Researcher: The binder covers a surface of transcription elongation factor GreA, from the Patescibacteria group, that includes one face of a long helix and a neighbouring patch of strands, loops and short helices.

The target sequence is: MEYLTPEGLEKIKKELDYLKNIKRREIAERLRQAISFGDLTENASYREAKEAQSFMEGKIAKLEDLLRNTSVQKKEKTGWVQIGSVVLVSSNSHKEKFEIVGANEGNPIERKISYNSPLGQMLLDKPEGAFVEIDTPSGKVKYKIIKID

The starting design, a 92-residue minibinder, is: GSNLSPEEIEERVQRIKDRVKYIMEIFGNPDAAAQAIREFYEELRRRLGNDKERLQAALEDLLEWVFETYPEDERDDIVYAIREAGYRVEML

Predicted starting complex, target first:
Amino acid sequence: MEYLTPEGLEKIKKELDYLKNIKRREIAERLRQAISFGDLTENASYREAKEAQSFMEGKIAKLEDLLRNTSVQKKEKTGWVQIGSVVLVSSNSHKEKFEIVGANEGNPIERKISYNSPLGQMLLDKPEGAFVEIDTPSGKVKYKIIKID
Amino acid sequence: GSNLSPEEIEERVQRIKDRVKYIMEIFGNPDAAAQAIREFYEELRRRLGNDKERLQAALEDLLEWVFETYPEDERDDIVYAIREAGYRVEML
């Protein structure tokens, strides 16, 4: 069972619609064009288009399965970090806000952390004042949870 | 410059590996990691031009690292981004 926010569910539905109604046709056209250029077994354009098709169809299948096996979790005020929480953390005197979002919904630009990422997993169910530590390529980073909204 | 030493290429490859790890560990977003790979390829291509051999070597290094670092169910988006770049290099 995967958990999503209502906003995350809508994003999945939009992505699925785009793949099925736009991207699928685009890739079919790329395949037609590659086939028109000759020997298929030695044609890098054909191999690229076939792999794009396989990847896209696999992604469609995964998103459809996610929609069948997901539970939408609305934010509730609990005093602990949960999906949907906005968490103010402190590291080395710098404060950051992260929003905890559903599976694979993380977004570096928007400061959204998927609950199933390593950091998301460490933050889940923690109260204000808790410390968490995560290994990064630059070394260990220690966060203190200052506030949960 | 317009041309990179082998050491400079290796440093760029290490930096994208670190960026992918950061995205996956902090944000848990394979799509964002894949997009970072695409940006890396475009930037490397601008610096190396049509140098198939050096472009392919960098992509092979990165692909090997991805297979060693991530399980099958986490790496599809990232692997596809690297392979997509590889096909474009083949067409040069």

Modeller: Binder helix 4 lies along that long helix, while the end of helix 1 and the following loop meet the patch. Every structure and effect on binding here is computed, not measured. Each mutant is built on the running best and compared with it.

Researcher: Does changing the binder's methionine 24 to phenylalanine reduce its affinity for the target?

Modeller: No, predicted affinity stays about the same. In helix 1, either side chain only grazes target Ser117 and Pro118, so the ring probably has little to engage. The starting design remains the running best.

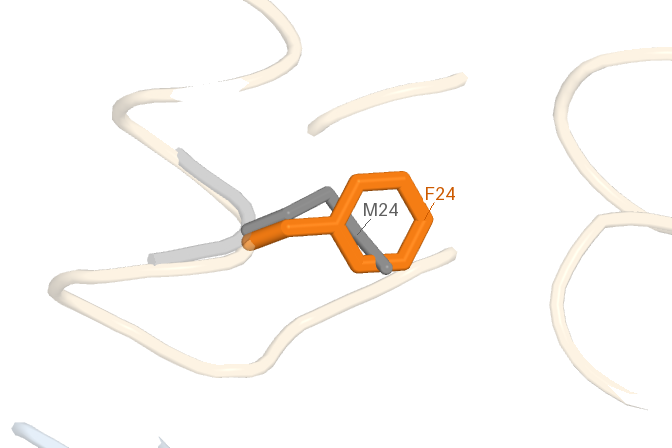
Methionine 24 to phenylalanine, with the old side chain gray and the new one orange; target residues, blue in close-ups, are too distant to be drawn here. Only one of the repeated predictions is pictured each time, with dashes for its possible hydrogen bonds; the text goes by what most predictions agree on, which may be fewer bonds.

Researcher: Does aspartate 31 to tyrosine, with tyrosine 80 to serine, improve binding, or is it a liability?

Modeller: It's a large predicted liability, and we drop it. Binder Asp31, in helix 2, forms a salt bridge with target Lys59, while Tyr80, in helix 4, rests on target Glu51, Ala52 and Phe55. The mutant cannot be placed reliably, so its contacts are unknown. Losing either the charge pair or the broad aromatic surface could be responsible.

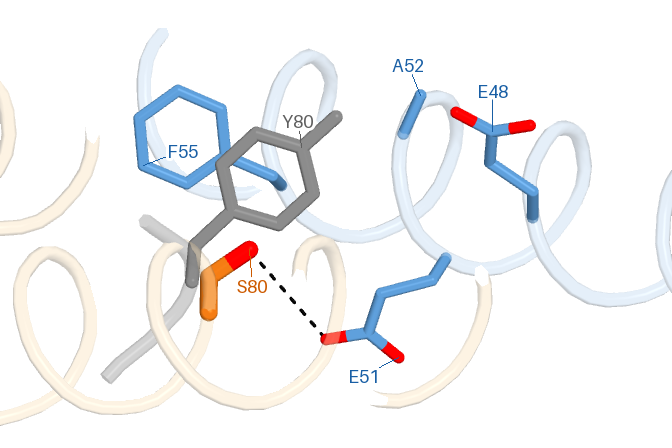
Tyrosine 80 to serine, with target Glu48, Glu51, Ala52 and Phe55.

Researcher: If we change glutamate 25 to leucine, should we expect the binder to improve?

Modeller: Yes, expect a large improvement. This helix 1 position keeps its contact with target Pro118 and its backbone hydrogen bond to Leu119, but leucine also reaches target Ile134. Binder Ile26 meanwhile trades target Ile134 for Ile113. A hydrocarbon probably suits this nonpolar patch better than a carboxylate, which is costly to strip of water. This becomes the running best.

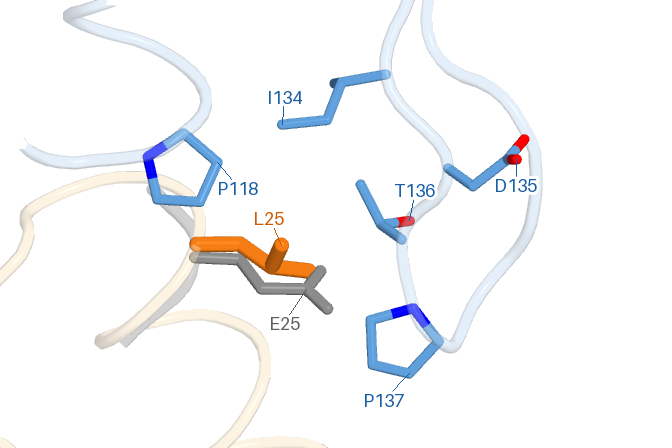
Glutamate 25 to leucine, with target Pro118, Ile134 and Pro137.

Researcher: Is the mutant with asparagine 29 to alanine and alanine 32 to isoleucine worth synthesizing for tighter binding?

Modeller: Likely yes: predicted binding is far better, and both carry forward. In the binder's loop, Ala29 still touches target Gly106 but lacks asparagine's hydrogen bond to it. In helix 2, Ile32 sits against target Pro108, as alanine does. Two hydrogen bonds to target Ser114 disappear, as does a close approach between the negative charges of binder Asp31 and target Glu15. These contacts don't readily explain so large a gain.

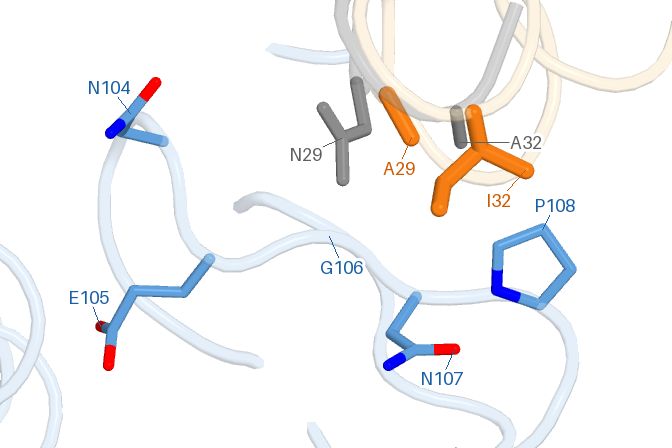
Asparagine 29 to alanine and alanine 32 to isoleucine, with target Gly106, Asn107 and Pro108.

Researcher: Does isoleucine 32 to alanine, with glutamate 84 to glutamine, retain, exceed or fall short of the running best's binding?

Modeller: It exceeds it in the prediction and becomes the running best. The restored Ala32 still meets target Pro108. In helix 4, Glu84 puts a negative charge near target Glu48, whereas neutral Gln84 lies against that residue and hydrogen-bonds to it. Relief of repulsion is a plausible reason, though the two substitutions aren't separated.

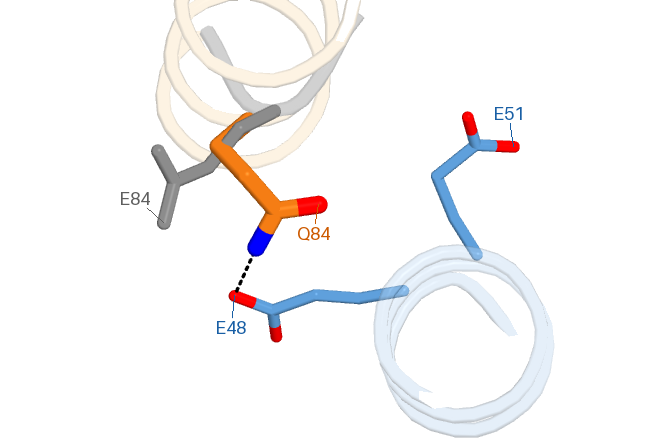
Glutamate 84 to glutamine, with target Glu48 and Glu51.

Researcher: Is the mutant with arginine 54 to lysine and aspartate 77 to glutamate worse at binding than the running best?

Modeller: No, it is predicted to be equivalent, and isn't kept. Position 54, in helix 3, has no lasting target contact either way. In helix 4, Glu77 keeps aspartate's contact with target Phe55 but loses the salt bridge to Lys59.

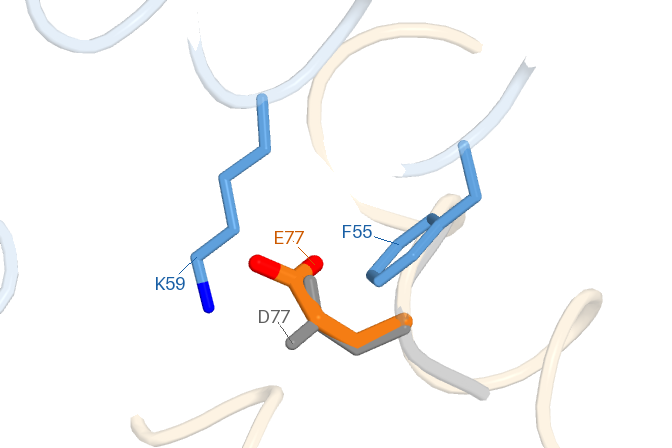
Aspartate 77 to glutamate, with target Phe55 and Lys59.

Researcher: Does glycine 28 to serine, with alanine 29 to histidine, reduce affinity?

Modeller: Yes, predicted affinity falls sharply, so both are dropped. Ser28 presses on target Ser117, which glycine only skims. His29 hydrogen-bonds to target Gly106 and extends beyond alanine's reach to Asn107 and Pro108. However, binder Phe27 loses its backbone hydrogen bond with target Ser114. The added bulk may push the loop out of position despite the new contacts.

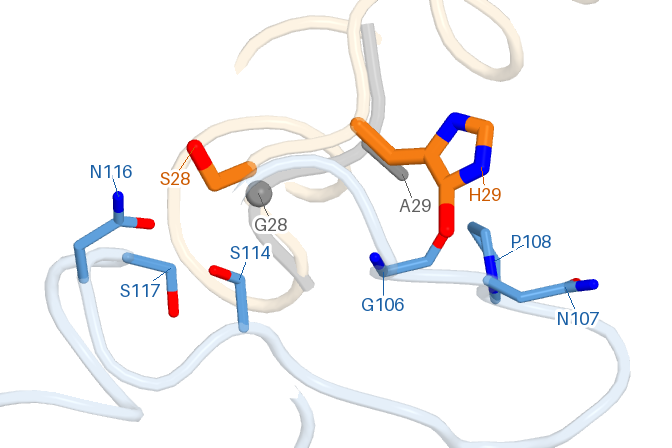
Glycine 28 to serine and alanine 29 to histidine, with target Gly106, Pro108, Ser114 and Ser117.

Researcher: Is arginine 83 to lysine, with glutamine 84 to tyrosine, an improvement or a liability?

Modeller: Neither; the pair is modelled as neutral and isn't adopted. In helix 4, Lys83 preserves arginine's salt bridge with target Glu51. Tyr84 leans on target Glu48 without glutamine's hydrogen bond, suggesting that bond is dispensable.

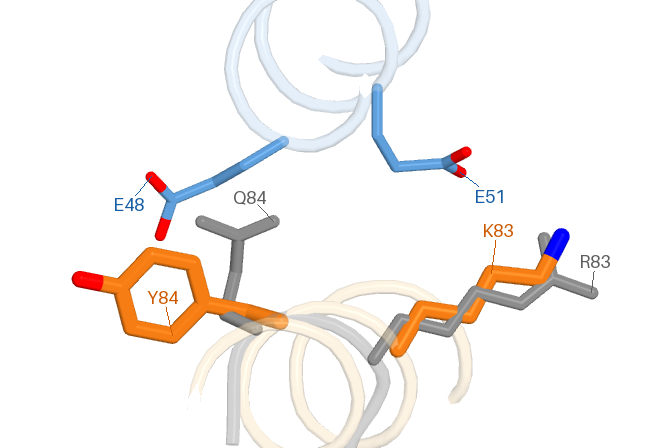
Arginine 83 to lysine and glutamine 84 to tyrosine, with target Glu48 and Glu51.

Researcher: Should we expect improvement from proline 6 to leucine with tyrosine 87 to isoleucine?

Modeller: No, expect no meaningful change, so the running best stands. Neither residue at position 6, in helix 1, steadily engages the target. In helix 4, Tyr87 covers target Arg47, Glu48 and Glu51, while Ile87 meets Ala44 and Glu48, apparently an adequate exchange.

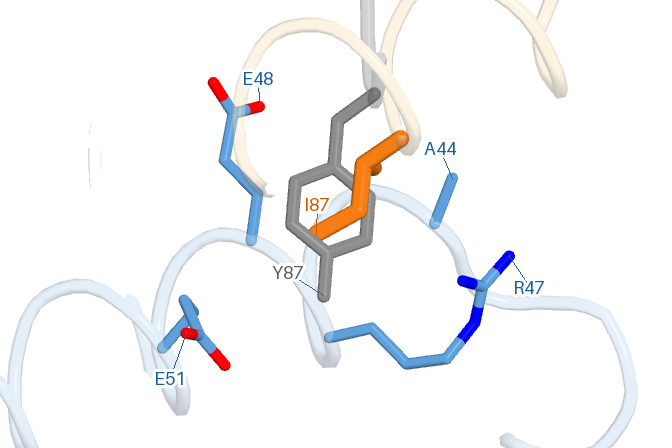
Tyrosine 87 to isoleucine, with target Ala44, Arg47, Glu48 and Glu51.

Researcher: Is aspartate 73 to tyrosine worth making if I want tighter binding?

Modeller: Probably not; predicted binding looks unchanged, and we keep aspartate. This helix 4 residue hydrogen-bonds through its backbone to target Lys62. Tyrosine hardly touches that lysine, so the bond seems to contribute little.

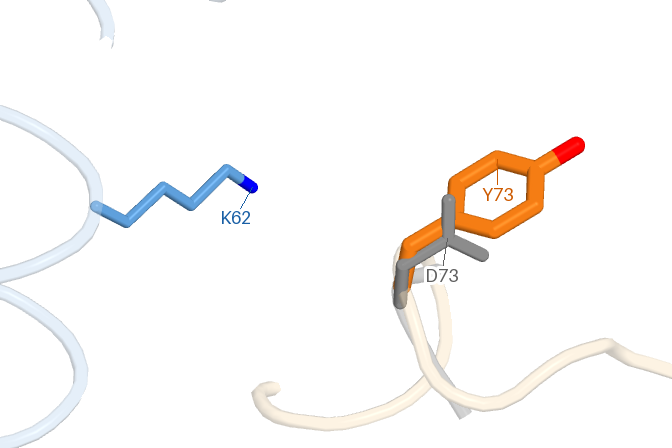
Aspartate 73 to tyrosine, with target Lys62.

Researcher: Does tyrosine 87 to histidine, with methionine 91 to isoleucine, match, exceed or fall short of the running best?

Modeller: It matches it in predicted binding, without replacing it. His87 keeps tyrosine's partners and adds a hydrogen bond to target Glu51, while binder Arg83 loses its salt bridge there. At the end of helix 4, Ile91 only brushes target Ala44, on which methionine rests.

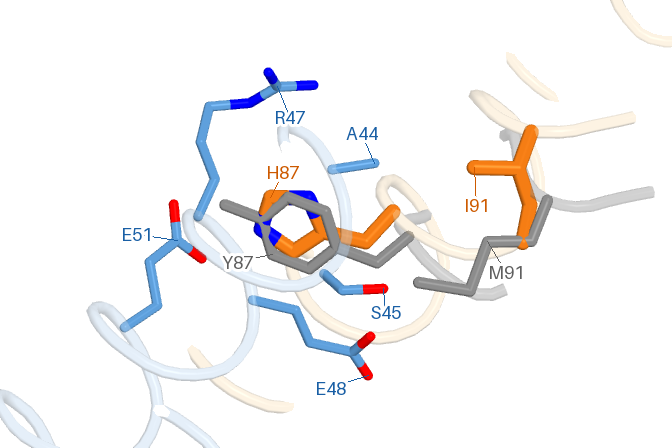
Tyrosine 87 to histidine and methionine 91 to isoleucine, with target Ala44, Arg47, Glu48 and Glu51.

Researcher: Is the mutant with glycine 28 to asparagine and glutamine 84 to arginine a worse binder?

Modeller: No, computed binding is equivalent, and neither carries forward. Unlike glycine, Asn28 hydrogen-bonds to target Asn116 and sits against Ser117, so this loop position can apparently accept a side chain. Arg84 gives up glutamine's hydrogen bond and scarcely meets target Glu48, despite their opposite charges.

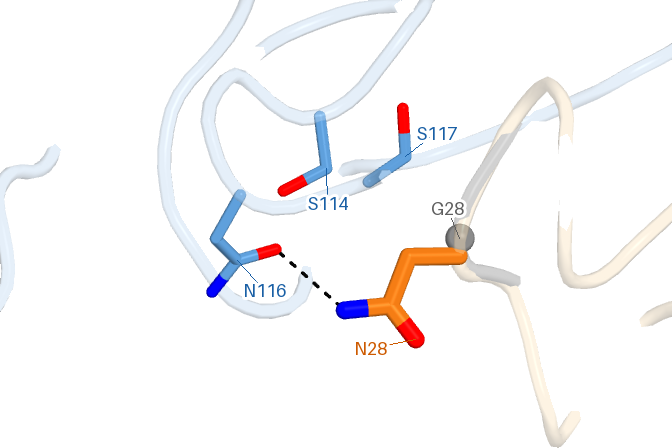
Glycine 28 to asparagine, with target Ser114, Asn116 and Ser117.

Researcher: Does aspartate 77 to glutamate on its own reduce affinity?

Modeller: No, predicted affinity holds, and Asp77 stays. Again the contact with target Phe55 survives and the salt bridge to Lys59 goes. Water competes well for charged groups, which may be why this bridge matters little.

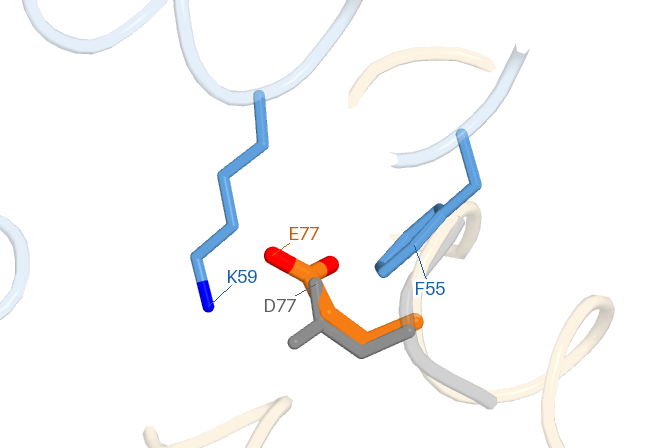
Aspartate 77 to glutamate, beside target Phe55 and Lys59.

Researcher: Does asparagine 3 to arginine, with methionine 91 to alanine, help binding or hurt it?

Modeller: Neither, by prediction, so we leave both aside. Position 3, in the binder's opening loop, has no stable target contact before or after. Ala91 loses methionine's contact with target Ala44, suggesting that this edge of the interface bears little load.

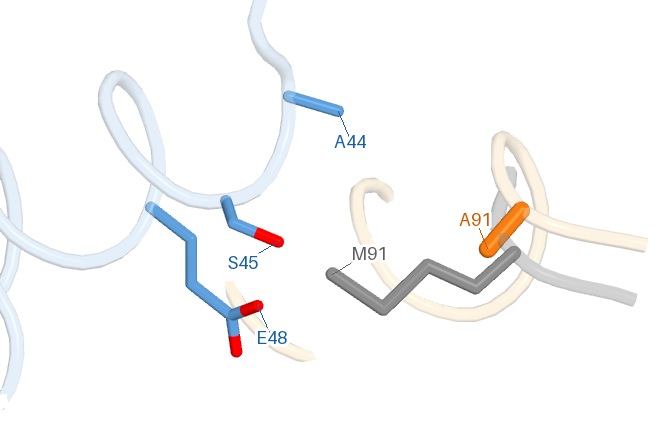
Methionine 91 to alanine, with target Ala44, Ser45 and Glu48.

Researcher: If we introduce isoleucine 26 to lysine and tyrosine 80 to histidine, should the binder improve?

Modeller: No, expect a decline; the running best stands. In helix 1, Ile26 nestles against target Ile113 and Leu119. Lys26 trades Ile113 for target Phe98, adding a salt bridge to Glu96 and a hydrogen bond to Tyr143. His80 keeps tyrosine's partners and hydrogen-bonds to target Glu51. The new polar bonds may not repay placing a charge among nonpolar residues, but the smaller ring at 80 could also contribute.

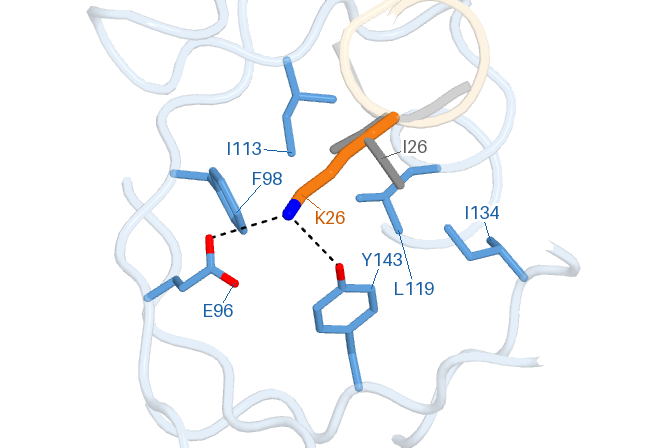
Isoleucine 26 to lysine, with target Glu96, Phe98, Ile113, Leu119 and Tyr143.

Researcher: Is glutamine 84 to valine, with glutamate 90 to glutamine, worth synthesizing for tighter binding?

Modeller: Probably not; modelled binding is about the same, and neither is kept. Val84 touches target Glu48 without glutamine's hydrogen bond. Further along helix 4, Gln90 loses glutamate's salt bridge to target Arg47 and merely grazes Ala44. A new bridge from binder Arg88 to target Glu48 may compensate.

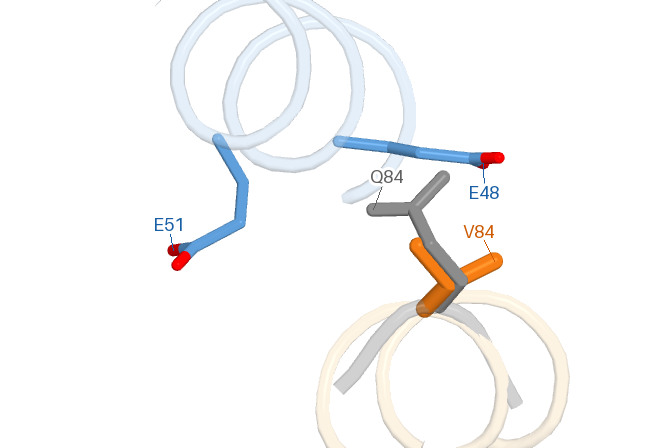
Glutamine 84 to valine, with target Glu48 and Glu51.

Researcher: Does aspartate 73 to asparagine, with arginine 83 to valine, retain, exceed or fall short of the running best's binding?

Modeller: It is predicted to fall short, and is dropped. Asn73 loses the bond to target Lys62, Val83 touches target Glu51 without a salt bridge, and binder Gln84 loses its hydrogen bond to target Glu48. Since position 73 tolerates tyrosine, suspicion falls on valine. Yet each of these bonds disappears harmlessly in another mutant, so no single loss explains the decline.

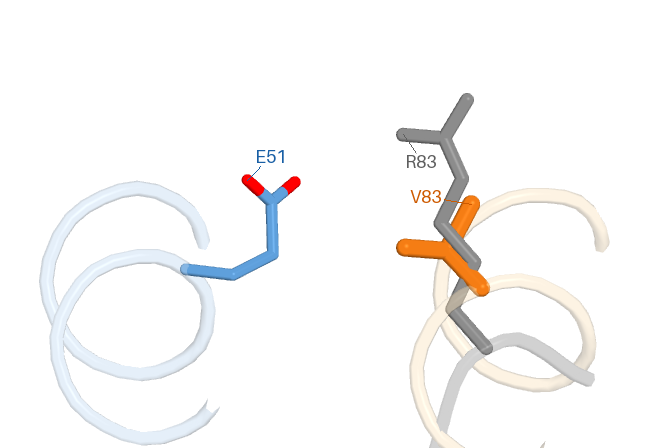
Arginine 83 to valine, with target Glu51.

Researcher: Is the isoleucine 26 to asparagine mutant worse at binding than the running best?

Modeller: Yes, it is predicted to be worse, so isoleucine stays. Asn26 still meets target Leu119 and gains a hydrogen bond to the backbone of Asp135, but loses Ile113 and the bond to Ser117. Binder Leu25 also leaves target Ile134, and binder Tyr22 replaces Asp18 and Lys21 against target Pro137. A polar side chain here seems to disturb how helix 1 sits on the nonpolar patch.

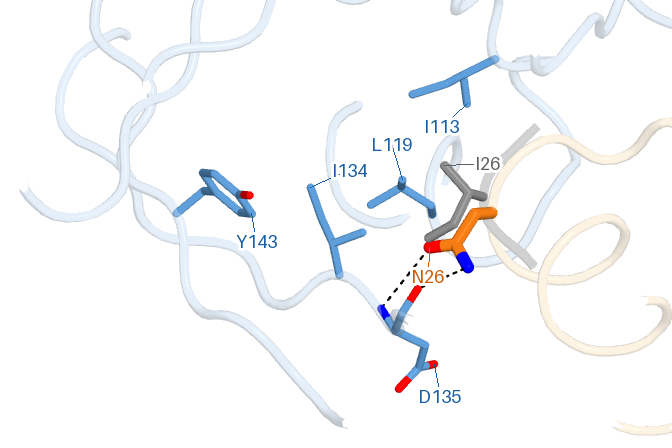
Isoleucine 26 to asparagine, with target Ile113, Leu119, Ile134 and Asp135.

Researcher: Which design is best overall?

Modeller: The one carrying glutamate 25 to leucine, asparagine 29 to alanine and glutamate 84 to glutamine. It is predicted to bind far better than the start, with a confidently modelled interface.

Its sequence is: GSNLSPEEIEERVQRIKDRVKYIMLIFGAPDAAAQAIREFYEELRRRLGNDKERLQAALEDLLEWVFETYPEDERDDIVYAIRQAGYRVEML

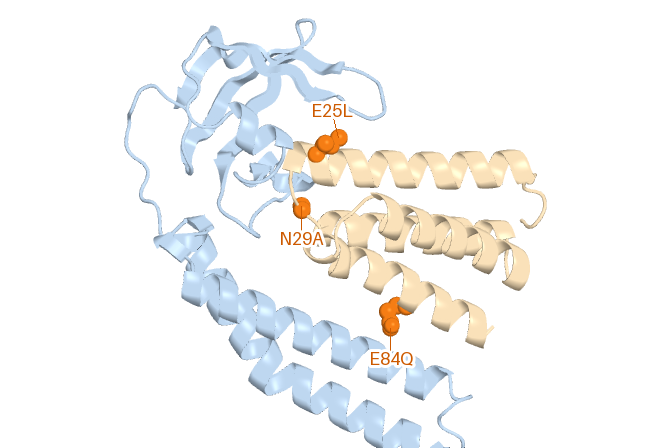
The whole final complex, with the target pale blue, the binder pale orange and side chains that differ from the start as orange spheres.

Researcher: What does this target want from a binder?

Modeller: The predictions favor nonpolar side chains at binder positions 25 and 26, facing target Ile113, Pro118, Leu119 and Ile134; single substitutions support both. Beside them, binder Phe27 contacts target Phe98, Pro108, Arg111 and Ile113, though no mutant tests it. Small alanine is favored at 29, on evidence from paired substitutions, and suffices at 32.

Along helix 4, they favor tyrosine at 80, arginine or lysine at 83, and no negative charge at 84, where glutamine, tyrosine, arginine and valine all appear acceptable. These preferences also rest on paired substitutions. Positions 73, 77, 87, 90 and 91 look more forgiving.

They argue against glutamate at 25 or 84, polar residues at 26, and probably bulk at 29 or a small residue at 80. An added hydrogen bond or salt bridge is, by itself, a poor guide to better predicted binding.